Q: What are the two sequences?

A: The target is the molybdopterin synthase sulfur carrier subunit from Halioglobus japonicus: MIKVLFFGRVRESLDCAEQAVPFTSGLDLDALQQALIEEGGPSWGDVLTEENMIRAINHEVVDGNPELAEGDEVAFFPPVTGG

The starting binder is a nanobody, numbered sequentially along its chain: QVQLQESGGGLVQAGGSLTLSCAVSGLTSSNYDAGWFRQAPGKEREFVAAIMAEDDSPYYTDSVKGRFTISRDNAKNTVFLQMNSLKPEDTAVYYCAASDDPGDGLIFTEEGYDYWGQGTQVTVSS

Modelled complex:
């Protein structure tokens, strides 16, 4: 299982602080994000496709699309340029 | 009045370690997000690490992966950055920052922080 956390405006917009996603071999961060959208529906798509979403794996900010491992923790943060 | 005062900087050889401290006054202990940023000569200030008020969850930029640890001592209202395995590329002025609007998730950029220290120089020689 992958543990998924949502923070700030992302958490508020989704009304969700935490969710679990089944791990499958070869799963990467983009595929995880897409799976969340498919489970949550259009409103999750509007939030999670926002440009420049900040993503972290195991407490490290990532830039790109790394593969995940069983038991990984993934976090989504709002983009910084709100002002 | 909110004040942040960094200490612990200095000159260290590559592979060495330093601990930075940020004494925080004017904010309630553990009721603020805290971060460390650094600015190398000729570069923009960049995110290094943050610790969230909600659960003390730490987050790091990828270039310090496994080498730096942010922590907080709520009894002393002090934030720390333990820096291990230092490299010449870590040479910078390090700034402590705090946000009194915790939980907004804006911990990775300067705009997310309301208060800043004056900075402490870290120099890593080869």
């Amino acid at each position: 299982m992958i543990k998924v956390l949502f923070f700030g405006r992302v958490r508020e917009s989704l009304d969700c602080a935490e969710q679990a996603v089944p791990f499958t071999s070869g799963l990467d961060l983009d595929a995880l994000q897409q799976a969340l959208i498919e489970e949550g529906g259009p409103s999750w798509g509007d939030v999670l496709t926002e440009e420049n979403m900040i993503r972290a794996i195991n407490h490290e900010v990532v830039d790109g699309n790394p593969e995940l491992a069983e038991g990984d923790e993934v976090a989504f943060f709002p983009p910084v340029t709100g002002g | 009045q909110v004040q942040l005062q960094e200490s612990g900087g200095g000159l260290v050889q590559a592979g060495g370690s330093l601990t930075l401290s940020c004494a925080v006054s004017g904010l309630t202990s553990s009721n603020y997000d805290a971060g460390w940023f650094r600015q190398a000569p000729g570069k923009e200030r960049e995110f290094v690490a943050a610790i969230m008020a909600e659960d003390d969850s730490p987050y790091y930029t990828d270039s310090v992966k496994g080498r730096f640890t942010i922590s907080r001592d709520n009894a002393k209202n002090t934030v720390f950055l333990q820096m291990n395995s230092l490299k010449p590329e870590d040479t910078a002025v390090y700034y402590c920052a705090a946000s009194d609007d915790p939980g907004d998730g804006l911990i990775f950029t300067e705009e997310g922080y309301d208060y800043w220290g004056q900075g402490t120089q870290v120099t890593v020689s080869s």

Q: Where do they meet?

A: The target offers strand residues F7, I54, A56, E73, A75 and F77, loop residues G8, H59 to V61 and P78 to V80, and R11 on a helix. The binder uses CDR2, CDR3 and some framework, where its Y60 forms backbone hydrogen bonds with target H59 and V61. All structures here are modeled, so every effect on binding is a prediction.

Q: Suppose the first step swaps in G105A, in CDR3. Is that an upgrade?

A: Yes, a predicted upgrade, and it becomes the running best. Glycine only grazes target F7, G8, F77 and P78. Alanine's methyl rests against the F7 and F77 rings, probably filling a small hydrophobic gap.

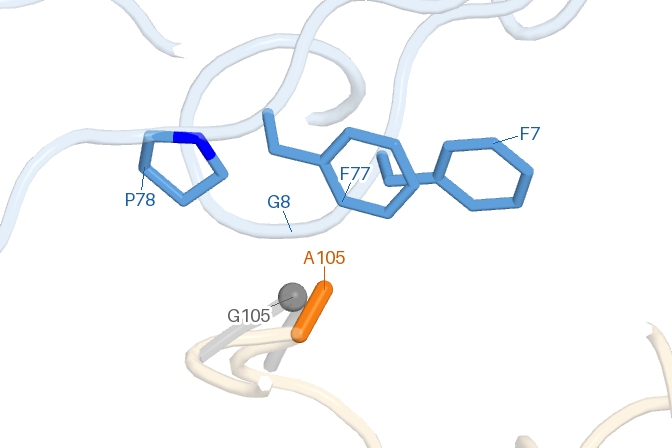
G105A near target F7, G8, F77 and P78, with the old side chain gray, the new one orange and target residues blue. These views use one predicted model apiece and draw its polar contacts as dashes; the text goes by what most predictions agree on, which may be fewer bonds.

Q: Compared with the running best, does G103A with A105N improve binding?

A: No, predicted binding declines. Binder position 103 skims target G8 either way. N105 keeps both rings and adds contact with G8, including a hydrogen bond to its backbone. Burying a polar amide may cost more than that bond repays, but neither mutation is tested alone.

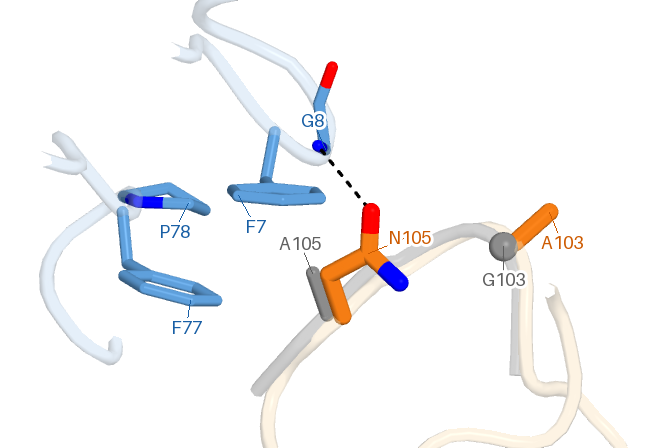
G103A and A105N near target F7, G8, F77 and P78.

Q: Does Y59F, in CDR2, leave binding unchanged?

A: No, computed binding drops sharply. Tyrosine lies against target A56, H59 and F77, while the phenylalanine variant cannot be placed reliably. Only a hydroxyl is removed, and the contacts don't explain why that matters so much.

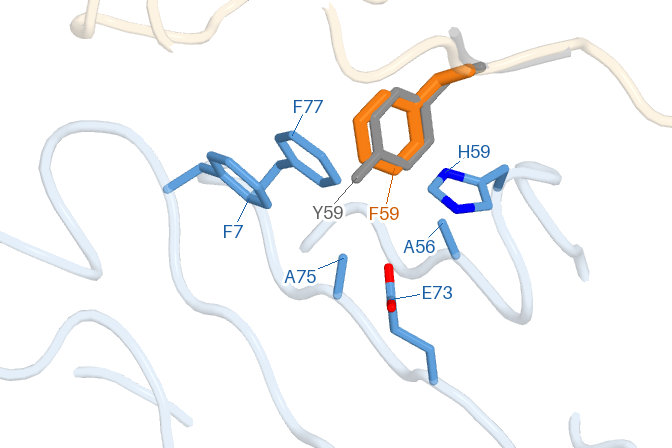
Y59F near target F7, A56, H59, E73, A75 and F77.

Q: What's the likely effect of Y59E?

A: Likely a large loss, again with no dependable binding arrangement. Glutamate removes the ring covering target A56, H59 and F77, and its charge presumably suits that mostly nonpolar patch poorly.

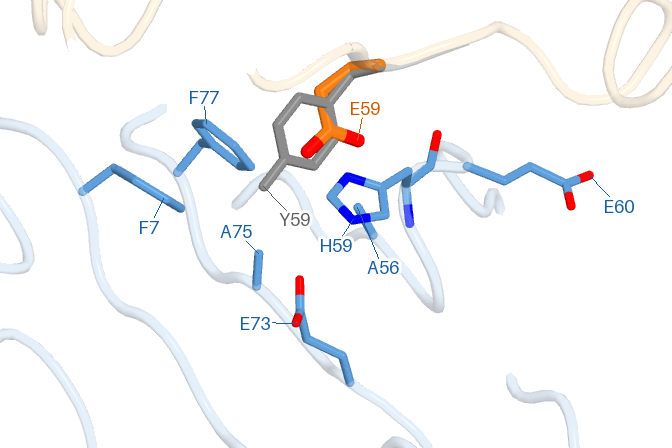
Y59E, laid onto the earlier design's pose, near target F7, A56, H59, E73 and F77.

Q: Would A105I be preferred over the running best?

A: No, the running best is predicted to bind far better. The variant's placement is uncertain. The space that takes a methyl beside target F7 and F77 may be too tight for branched isoleucine.

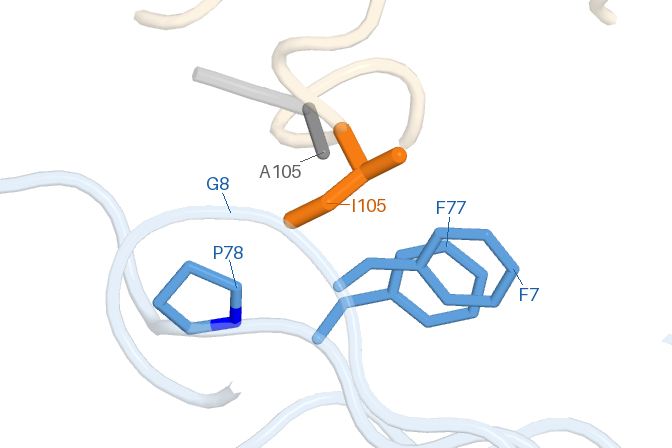
A105I near target F7, G8, F77 and P78.

Q: Suppose CDR3 gets F108I. Is that an upgrade?

A: No, a large predicted downgrade. Phenylalanine spans target I54, V61 and F77, and with isoleucine no trustworthy complex emerges. Hydrophobicity alone seems insufficient without the ring's reach and flat shape.

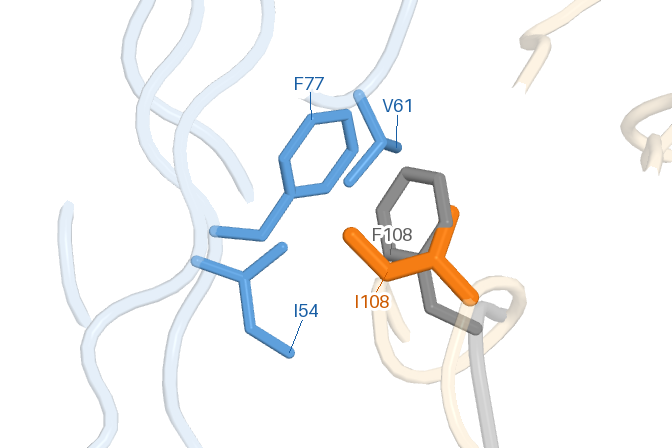
F108I near target I54, V61 and F77.

Q: Against the running best, does E54H in CDR2 improve binding?

A: No, predicted binding is on a par, and the mutation is not kept. Glutamate forms a salt bridge with target R11, whereas histidine makes no lasting contact. The bridge appears dispensable in this design.

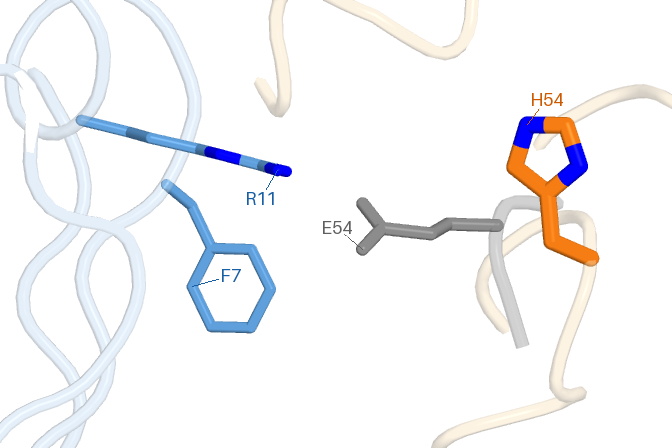
E54H near target F7 and R11.

Q: Does E54Y leave binding unchanged?

A: No, modeled binding goes down. Tyrosine also gives up the bridge to target R11 and finds no stable partner. The contacts don't show why it fares worse than histidine.

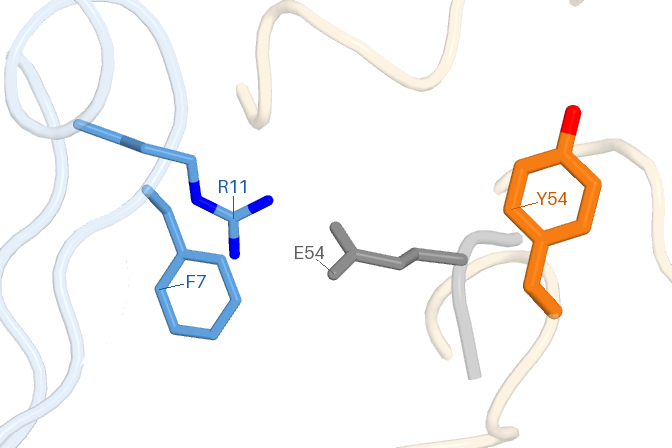
E54Y near target F7 and R11.

Q: What's the likely effect of Y59W?

A: Likely a gain, and it joins G105A in the running best. Tryptophan keeps target A56, H59 and F77 and also reaches F7 and A75. Binder E54 now touches F7 too, while binder K65 loses its salt bridge to target E60. Wider coverage of the nonpolar patch plausibly outweighs that loss. Given the phenylalanine result, a polar group on the ring may also matter.

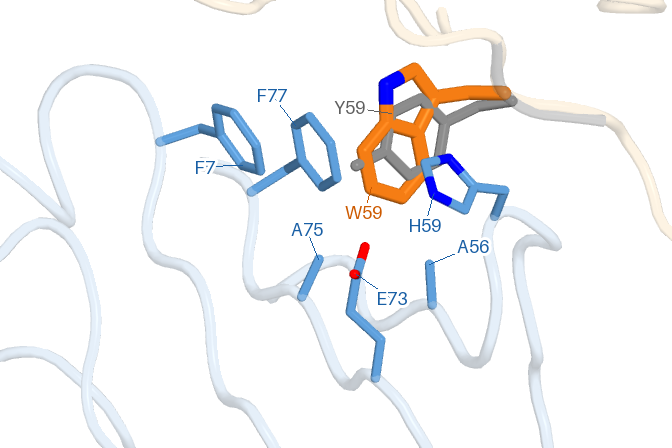
Y59W near target F7, A56, H59, E73, A75 and F77.

Q: Would D104T, in CDR3, be preferred over the running best?

A: No, neither is predicted to bind better, so aspartate stays. It brushes target G8 and P78, and threonine adds only a glancing contact with R9, consistent with a peripheral position.

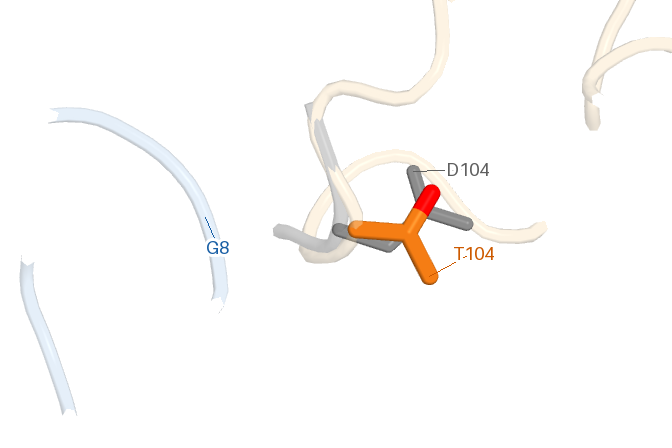
D104T near target G8.

Q: Suppose this step combines M52L in CDR2 with T109H in CDR3. Is that an upgrade?

A: Yes, a predicted upgrade, and both carry forward. M52 touches target F7 and F77 in the running best, while leucine keeps only F7. Histidine retains threonine's contact with target V80 and adds I54. That extra reach may help, but the credit cannot be divided between the mutations.

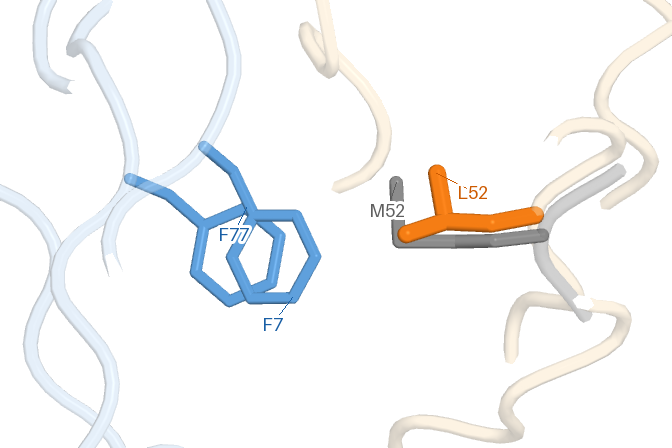
M52L near target F7 and F77.

Q: Compared with the running best, does the CDR3 pair D104Y and E111G improve binding?

A: No, predicted binding declines steeply. Tyrosine, like aspartate, only skims target G8 and P78, and glycine loses glutamate's faint touch on V80. Binder E54 also slips off target F7, and binder H109 off target I54. The loop may shift, though either mutation could be responsible.

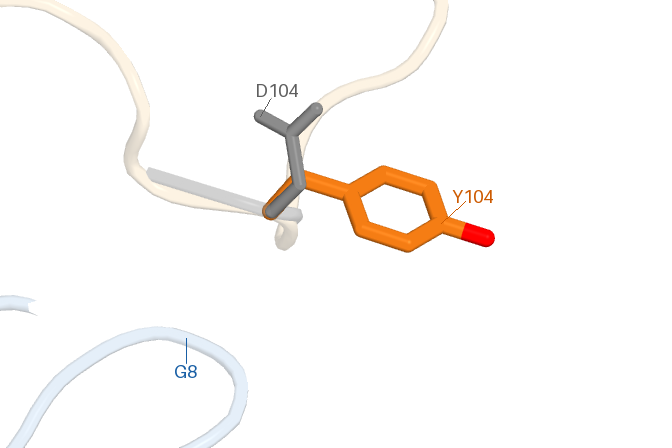
D104Y near target G8.

Q: Does F108G leave binding unchanged?

A: No, computed binding falls a long way. Glycine gives up target I54, V61 and F77, and binder A105 loses F77 as well. The ring probably both covers this patch and supports neighboring CDR3 contacts.

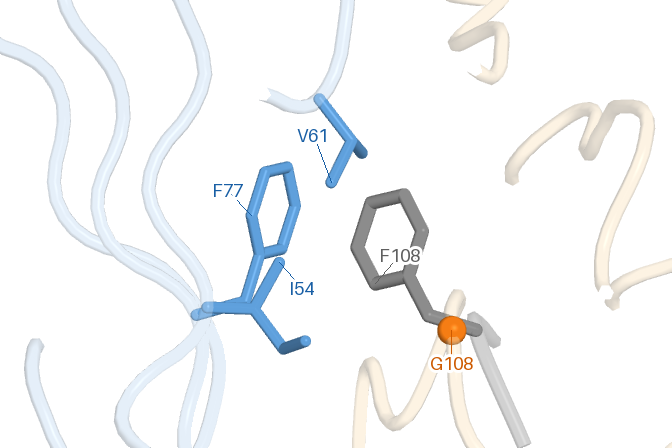
F108G near target I54, V61 and F77.

Q: What's the likely effect of L106W with E111K, both in CDR3?

A: Likely a large loss. Tryptophan keeps leucine's contact with target P78 and adds V80, lysine grazes V80 as glutamate does, and binder H109 loses target I54. Either the added bulk or the charge reversal could unsettle the loop.

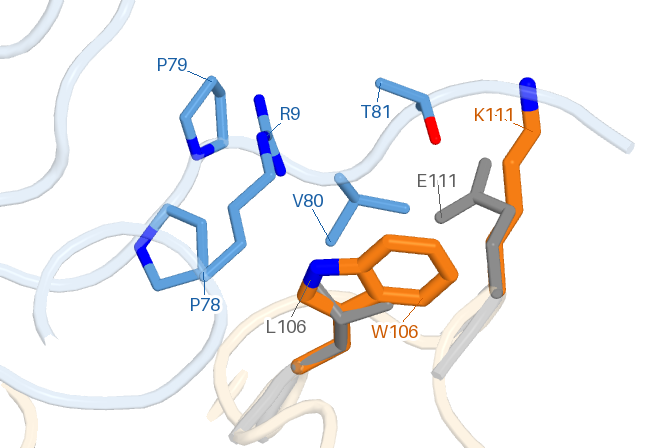
L106W and E111K near target R9, P78, P79, V80 and T81.

Q: Would E54D be preferred over the running best?

A: No, the running best is expected to bind better. Aspartate keeps the charge but seems too short, losing target F7 and only brushing R11 where glutamate forms a salt bridge. Binder H109 also loses target I54.

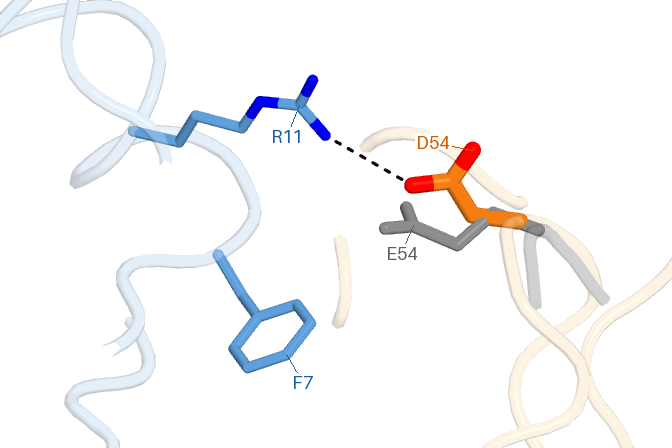
E54D near target F7 and R11.

Q: Suppose L52V goes in. Is that an upgrade?

A: No, a large predicted downgrade. Shorter valine loses leucine's hold on target F7, and binder E54 leaves that ring too. Reach seems important here.

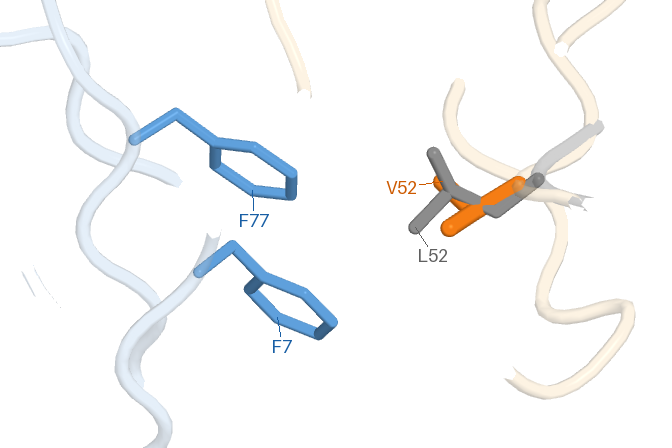
L52V near target F7 and F77.

Q: Against the running best, does E54V improve binding?

A: No, modeled binding declines. Valine gives up target F7 and the salt bridge, merely grazing R11. Histidine's earlier tie cautions against blaming the lost charge alone.

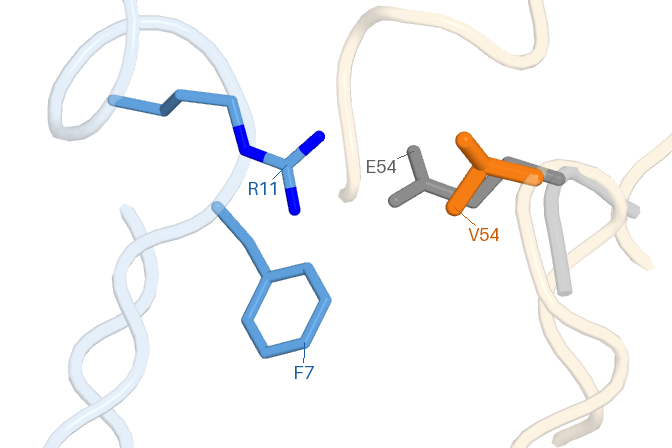
E54V near target F7 and R11.

Q: Does L52I leave binding unchanged?

A: No, predicted binding goes down. Isoleucine still meets target F7, but binder E54 no longer does. Like valine, it branches next to the backbone, which may disturb this part of CDR2.

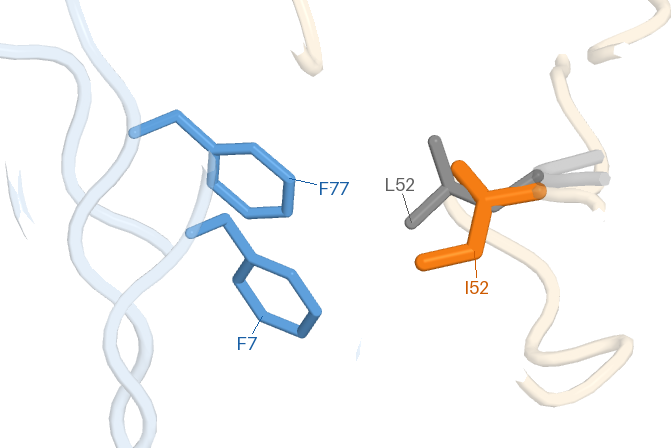
L52I near target F7 and F77.

Q: Which design is best overall?

A: The one carrying M52L, Y59W, G105A and T109H. It is predicted to bind far better than the start, with moderate confidence in the modeled interface.

Its sequence is: QVQLQESGGGLVQAGGSLTLSCAVSGLTSSNYDAGWFRQAPGKEREFVAAILAEDDSPWYTDSVKGRFTISRDNAKNTVFLQMNSLKPEDTAVYYCAASDDPGDALIFHEEGYDYWGQGTQVTVSS

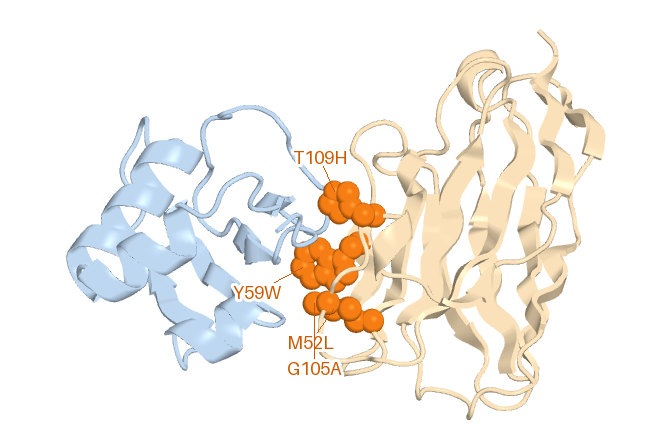
The whole final complex, with the target pale blue, the binder pale orange and side chains that differ from the start as orange spheres.

Q: What does this target want from a binder?

A: The predictions favor close-fitting nonpolar cover around target F7 and F77. On the binder, that means tryptophan at 59, small alanine at 105 and phenylalanine at 108, which also covers target I54 and V61. Leucine at 52 and histidine at 109 are favored as a pair. Glutamate at 54 reaches target F7 and R11, though histidine matches it in an earlier design. Around these, binder L106 meets target P78, binder I107 meets F77, and the backbone of binder P58 and Y60 holds the target's H59 to V61 loop.

The predictions argue against phenylalanine or glutamate at binder position 59, isoleucine at 105, losing the ring at 108, valine or isoleucine at 52, and aspartate, valine or tyrosine at 54. Both paired changes that replace binder E111 also fare poorly, though its own role remains unresolved.